Engineer: How does a small protein grip a site where greasy side chains sit among charged ones that prefer water? The target is a bacterial ester cyclase: MTTIATEERISWQRATIEEHIRQENAKDWKKVYDTFLRDERAFYDVVPMNARYEGIRGVQDFYEMLALALPDFIITVTGEYDLPGYSWREVTLVGTHQGEFAGIAPRGRPVRFEGVVLYIFSGQEPGKIIAERAYWDNDSIFRQMKGETDAPRGGVGLTDREPIRAAIA

The starting binder is a 66-residue minibinder: MTKQEKVIKEMKELLENFDEEAIKRLEELLSDYFENSDEYTEEQIKQISDLMAEFSKKKVKWEEEQ

Backbone model:
Amino acid sequence: MTTIATEERISWQRATIEEHIRQENAKDWKKVYDTFLRDERAFYDVVPMNARYEGIRGVQDFYEMLALALPDFIITVTGEYDLPGYSWREVTLVGTHQGEFAGIAPRGRPVRFEGVVLYIFSGQEPGKIIAERAYWDNDSIFRQMKGETDAPRGGVGLTDREPIRAAIA
Amino acid sequence: MTKQEKVIKEMKELLENFDEEAIKRLEELLSDYFENSDEYTEEQIKQISDLMAEFSKKKVKWEEEQ
């Protein structure tokens, strides 16, 4: 295994995530899957539900469920943090609840996920995501879907404020 | 007709004659679509997303009536 420079590794992590999210928004699922390591080592964690979708088949199962539940979803990145092998993105996902999600039948309500996604990268196959781990507030999402509250207005991401990087420089 | 145009046409027809066999066939068409989505144009992807929303809505209603 060849060690690569920190800046170069972070550069291809950012390029992969940019492509990954672009294709999620374009609904080109094959290209989404192609940003992952396409074998048994891949996985997708829905951390607030203590659920792991194992292997590339599991990752695909997750995306198929998401695509059917929220066929019009759009992800916006509201914060970016990168370390060698690990990237975090603060994201807002908006969509319409049109299919079953976590056992909740669709009522056609707008939903807004505020969350963070951890991307874990292969050291052996540069530019491939081994794992994606998603963090959000289940209670908020479930109440929106069930009609117990409206989707929140507006984002609270760092893109509307001075970046943290500037604050610590 | 291209493969993609045939898929979209078939999805529309299945949604108009919606029963258990149509559900199974729609699931087969979508499984193939998810693996081959890069063969579709941006407009076709949008059409399929709309049909997926219709499918999800009809499937929930159908299951409630069973």

Analyst: It has to cover the nonpolar surface while giving polar partners to the charges it buries. All structures and outcomes here are computed predictions, unverified by measurement. Each step mutates the parent, the best design so far.

Engineer: Does F to M at position 34 in helix 2, with S to A at 49 in helix 3, at least match the start?

Analyst: Yes, it is predicted to surpass it, and becomes the parent. Methionine keeps phenylalanine's packing against target W29, E64 and A67 and also reaches Y33 and Y63, perhaps through flexibility. Binder S31 gains a hydrogen bond to target E64. Position 49 stays peripheral, though neither mutation is tested alone.

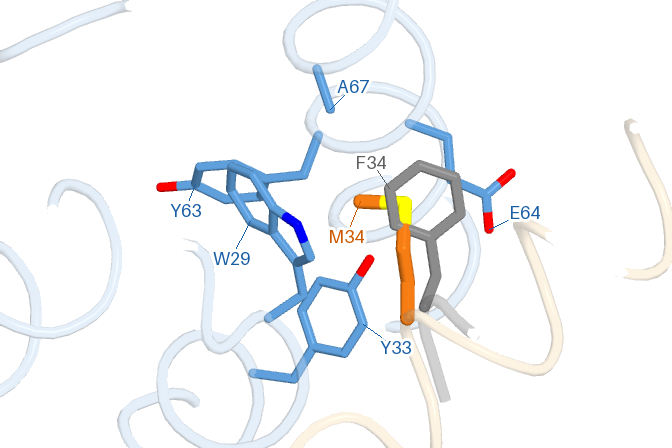
F to M at 34 beside target W29, Y33 and Y63, with the old side chain gray, the new orange and target residues blue. Each close-up shows one of several predicted models, with close polar atoms joined by dashes; some don't hold up in repeat predictions, and the text doesn't count them.

Engineer: With M to F at 34 and I to V at 45 in helix 3, would the binder hold more firmly?

Analyst: No, far less firmly in the prediction. Phenylalanine gives up target Y33 and Y63, and binder S31 loses its hydrogen bond. The shorter valine keeps target K27 but loses D28.

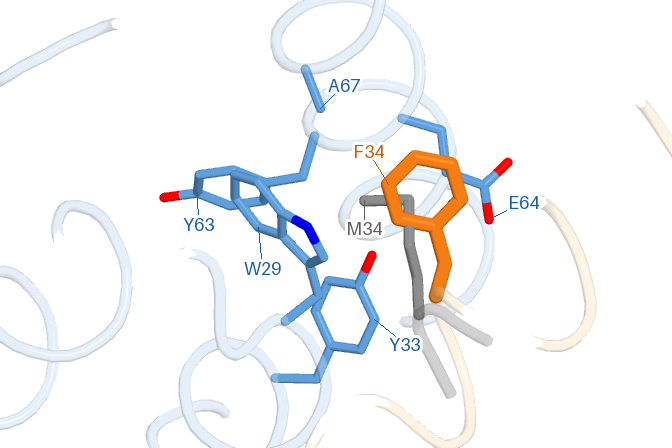
M to F at 34, with target W29, Y33 and Y63.

Engineer: Is the effect of E to Q at 35 in helix 2, with S to W at 56 in helix 3, positive, negative or null?

Analyst: Strongly negative for predicted affinity. The parent's glutamate forms a salt bridge with target R38 and a hydrogen bond with Q60, while its serine bonds to the backbone of target L68. The variant has no reliable placement; lost charge or added bulk could be responsible.

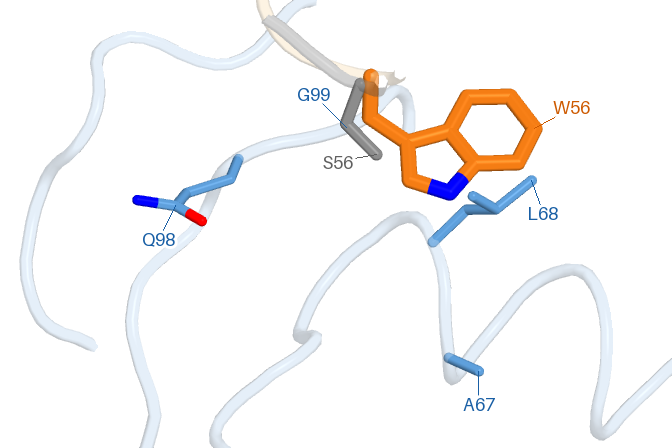
S to W at 56, overlaid on the parent's pose near target L68 and Q98.

Engineer: Would one anticipate weaker binding from E to Y at 35 with A to Y at 53 in helix 3?

Analyst: Yes, far weaker binding is expected. Tyrosine cannot replace the salt bridge to target R38, and a ring may crowd target P71, where alanine rests. The new contacts are uncertain.

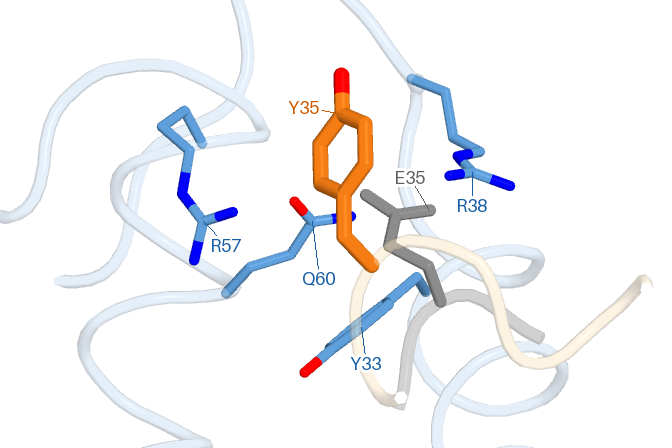
E to Y at 35, with target R38 and Q60.

Engineer: Does A to Q at 53 alone gain or lose affinity?

Analyst: It loses predicted affinity. Glutamine retains target P71 and adds Q98, so the contacts do not explain the loss.

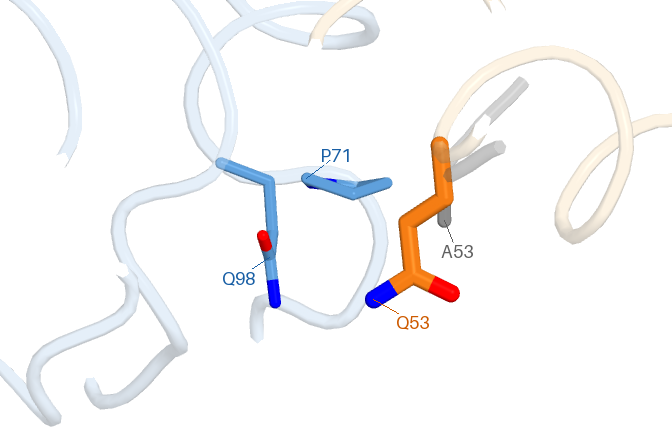
A to Q at 53, with target P71 and Q98.

Engineer: Which binds more tightly, I to Y at 45 or the parent?

Analyst: Neither; they look about equivalent in the model, so the parent stays. Tyrosine keeps target K27 and drops D28, suggesting that isoleucine's packing against that acid contributes little.

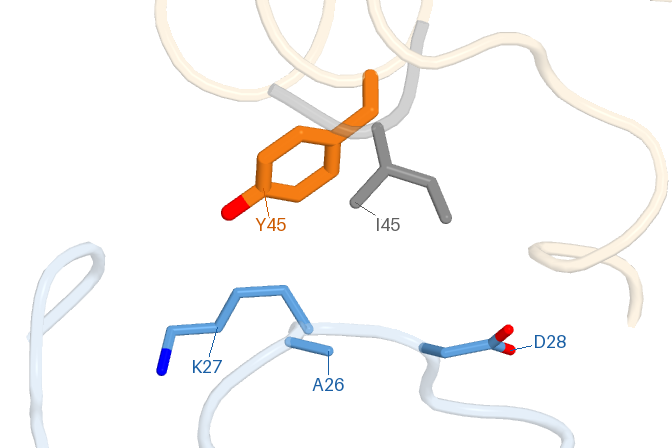
I to Y at 45, with target K27 and D28.

Engineer: Is E to G at 35 with D to Y at 38, both in helix 2, at least as good as the parent?

Analyst: No, it is predicted to fall far short. These mutations remove the acids that pair with target R38 and K30, and glycine may also loosen the helix. No dependable bound arrangement emerges.

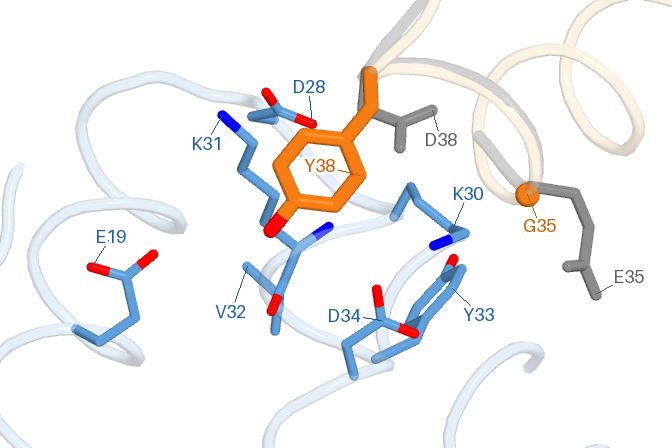
E to G at 35 and D to Y at 38, overlaid on the parent's pose near target D28, K30 and Y33.

Engineer: Would L to W at 30 in helix 2, with K to R at 57 in helix 3, give a firmer hold?

Analyst: Yes, a firmer one is predicted, and both carry forward. Leucine touches only target L68, whereas tryptophan spreads over E64, A67 and L68 and hydrogen-bonds to the E64 backbone. Position 57 just grazes target Q98 either way, so the broad ring and its NH are the likelier cause. The gain comes despite losses, including binder D38's salt bridge and binder S56's hydrogen bond.

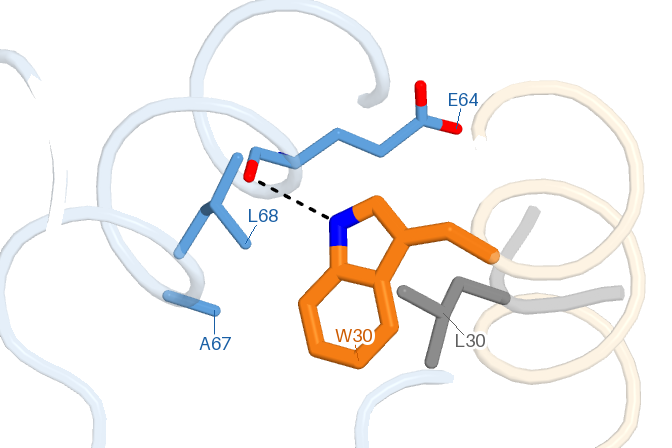
L to W at 30, with target E64, A67 and L68.

Engineer: What effect does M to R at 34 with D to Q at 38 have on affinity?

Analyst: A large negative one, as computed. Arginine brings charge to methionine's place among the target's aromatic rings, and glutamine removes an acid beside target K30. Either could hurt, but the variant's position is unresolved.

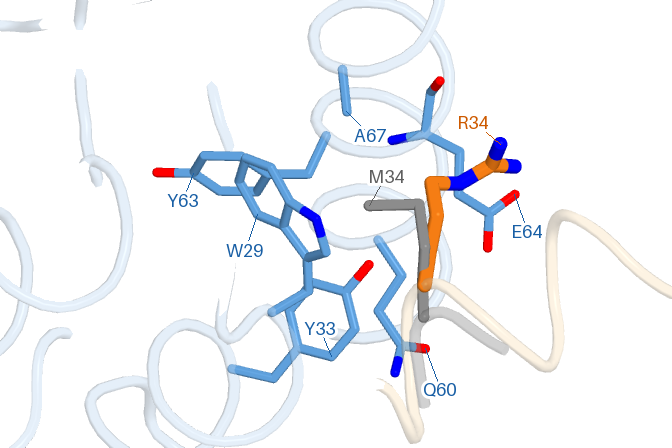
M to R at 34, overlaid on the parent's pose near target W29, Y33 and Y63.

Engineer: Should E to M at 35 with S to D at 56 bind less well than the parent?

Analyst: Yes, much weaker binding is predicted. Methionine lies against target Q60 but forfeits that hydrogen bond and the R38 salt bridge. Aspartate contacts target G99, which serine only brushes. Binder D38 regains its salt bridge, apparently without making up the deficit.

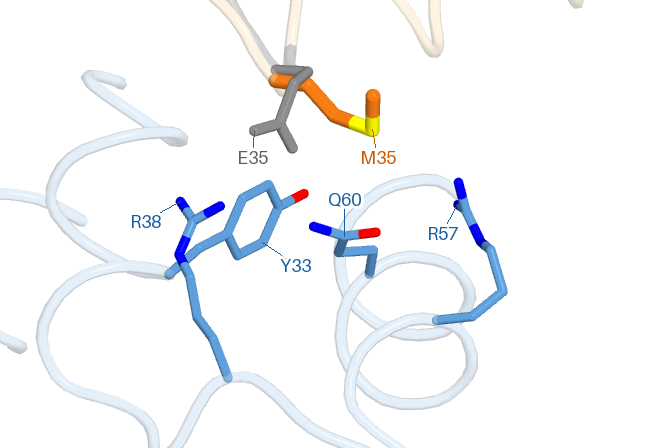
E to M at 35, with target R38 and Q60.

Engineer: Does S to W at 31, in helix 2, gain or lose affinity?

Analyst: It loses heavily in the prediction. Serine's hydrogen bond to target E64 goes, and the binder cannot be placed with confidence. This lone mutation suggests that the position suits a small polar side chain.

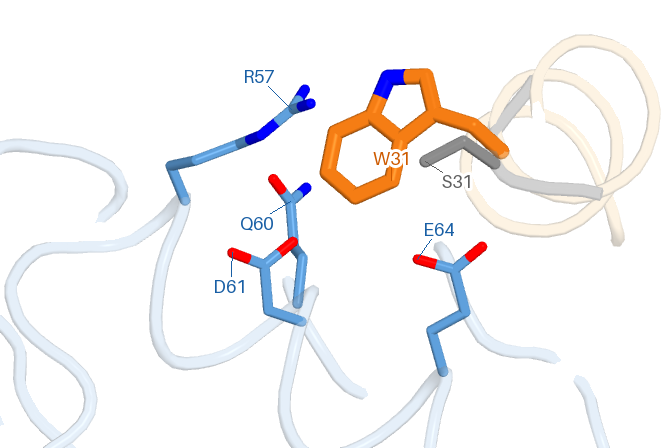
S to W at 31, with target R57 and E64.

Engineer: Compare M to F at 34 plus S to K at 37, in helix 2, with the parent. Which binds more tightly?

Analyst: The parent, by a wide predicted margin. Its serine hydrogen-bonds to target D28 and the backbone of W29 and K30, a close fit that long lysine probably cannot reproduce. Phenylalanine may contribute too, and the variant's contacts are unclear.

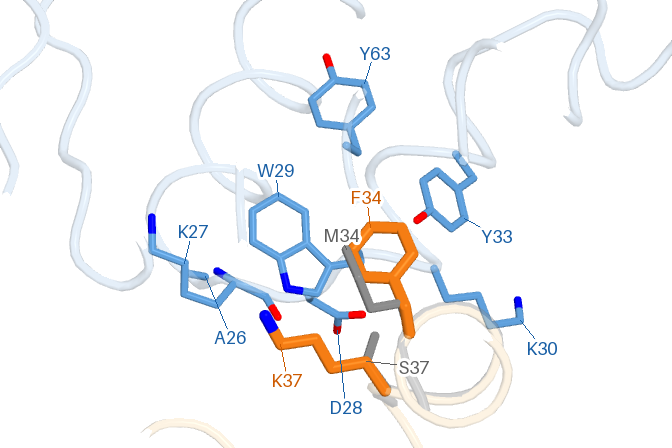
M to F at 34 and S to K at 37, overlaid on the parent's pose near target D28, W29 and K30.

Engineer: I need at least the parent's affinity. Does M to F at 34 with E to D at 35 clear that bar?

Analyst: No, its computed affinity falls far short. Aspartate keeps the charge but may be too short for target R38 and Q60, while phenylalanine may miss methionine's contacts with target Y33 and Y63. No trustworthy pose is available to check either idea.

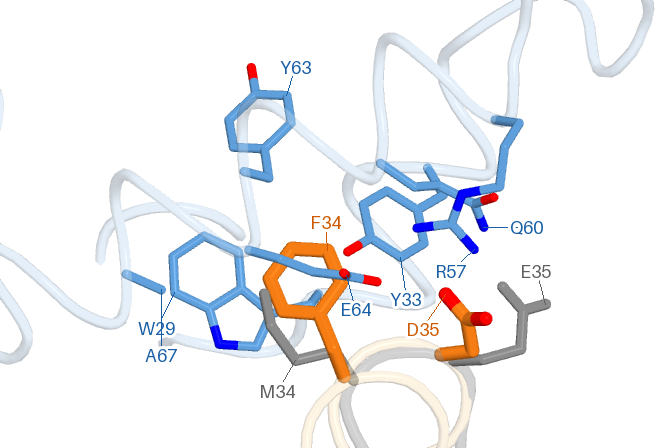
M to F at 34 and E to D at 35, overlaid on the parent's pose near target Y33, Q60 and Y63.

Engineer: Would M to W at 34, with E to H at 63 in helix 3, hold the target more firmly?

Analyst: No, far less firmly, as modelled. Histidine removes a like charge near target E100, which ought to help, but tryptophan may be too bulky for methionine's niche. The binding geometry is uncertain.

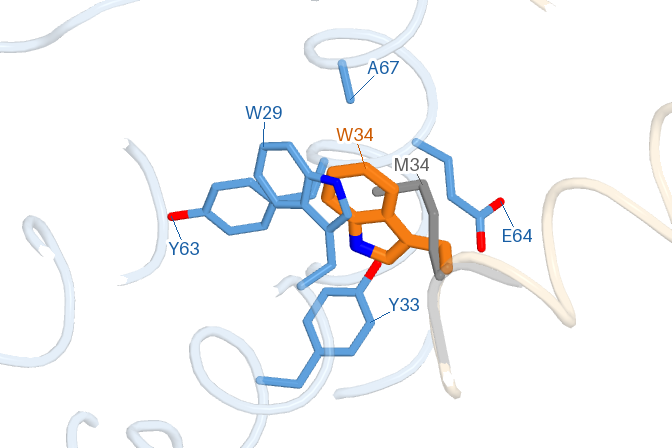
M to W at 34, overlaid on the parent's pose near target W29, Y33 and Y63.

Engineer: Is S to F at 31, with F to I at 55 in helix 3, positive, negative or null?

Analyst: Strongly negative in the prediction. The new ring lies against target R57 and E64 but cannot make serine's hydrogen bond, and position 55 loses its light touch on target L68. New contacts elsewhere with target Q98 do not compensate.

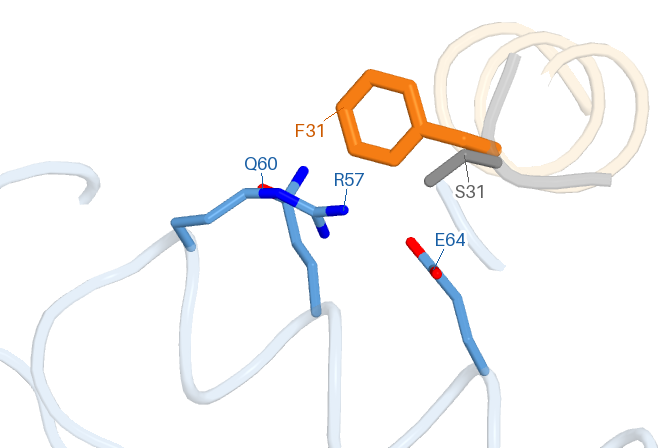
S to F at 31, with target R57 and E64.

Engineer: Would one anticipate weaker binding from I to R at 45?

Analyst: No, better binding is expected, and this becomes the parent. Isoleucine by now has no stable contact, whereas arginine forms a salt bridge with target D28 and a hydrogen bond to the A26 backbone. Binder D38 also recovers its salt bridge to target K30. Since tyrosine brings no gain in an earlier parent, charge with reach probably matters more than size.

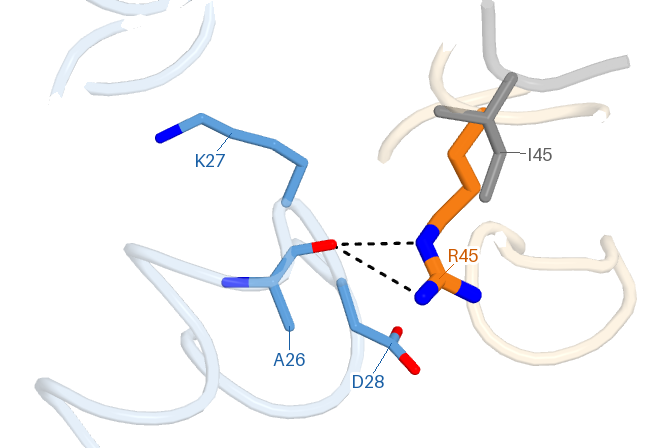
I to R at 45, with target A26 and D28.

Engineer: Does S to K at 37 with S to D at 56 gain or lose affinity?

Analyst: It loses much of its predicted affinity. Lysine removes the hydroxyl that bonds to target D28 and the neighboring backbone, and aspartate adds charge near target L68 and G99. With no convincing placement, the cause stays open.

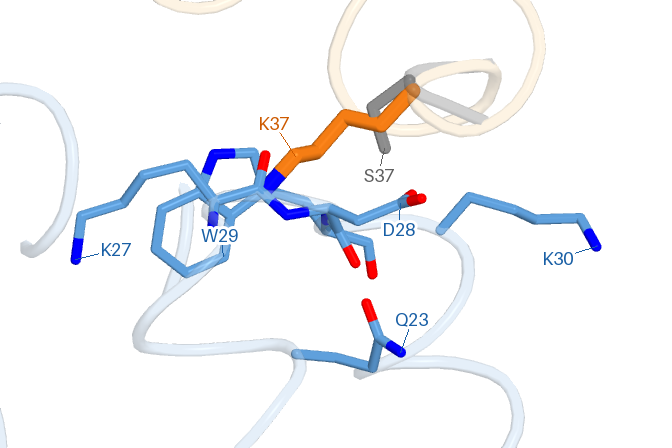
S to K at 37, overlaid on the parent's pose near target D28, W29 and K30.

Engineer: Which binds more tightly, the parent or F to H at 55 with S to P at 56?

Analyst: The parent, by far, according to the model. Histidine loses phenylalanine's packing against target L68. Proline meets target G99 more closely than serine does, but may distort helix 3.

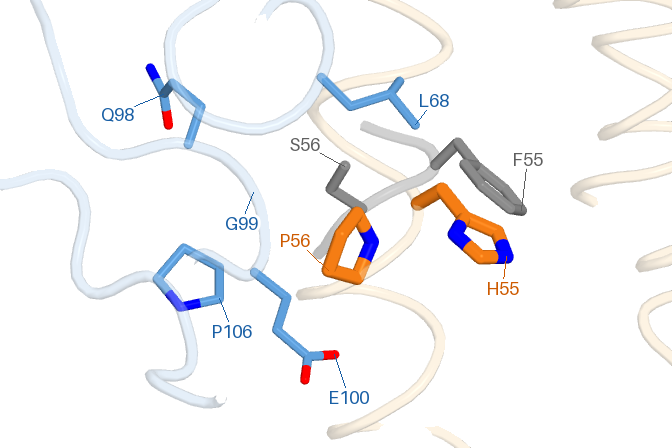
F to H at 55 and S to P at 56, with target L68 and G99.

Engineer: Which design comes out best?

Analyst: The one carrying W30, M34, R45, A49 and R57, which has a confidently modelled interface and is predicted to bind far better than the start: MTKQEKVIKEMKELLENFDEEAIKRLEELWSDYMENSDEYTEEQRKQIADLMAEFSRKKVKWEEEQ

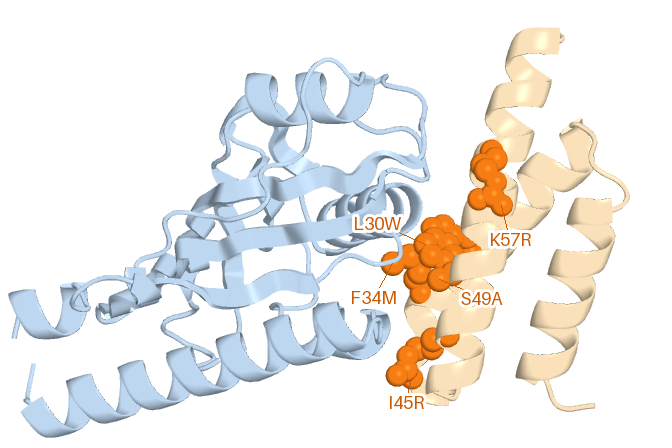
The final complex, with the target pale blue, the binder pale orange and side chains differing from the start as orange spheres.

Engineer: So what does this target want from a binder?

Analyst: The predictions favor flexible, nonpolar methionine at 34 among target W29, Y33 and Y63, with tryptophan at 30 joining binder M52 and F55 over target L68. Around that packing they favor small hydrogen-bonding serines at 31 and 37, and complementary charges: glutamate at 35 for target R38, aspartate at 38 for target K30, and arginine at 45 for target D28.

They disfavor rings or charge at 34, bulk at 31, 37 or 53, replacing the acids at 35 and 38, and tryptophan, aspartate or proline at 56. The evidence is cleanest at 31, 45 and 53, where mutations appear alone; the other preferences are inferred from paired mutations and modelled contacts.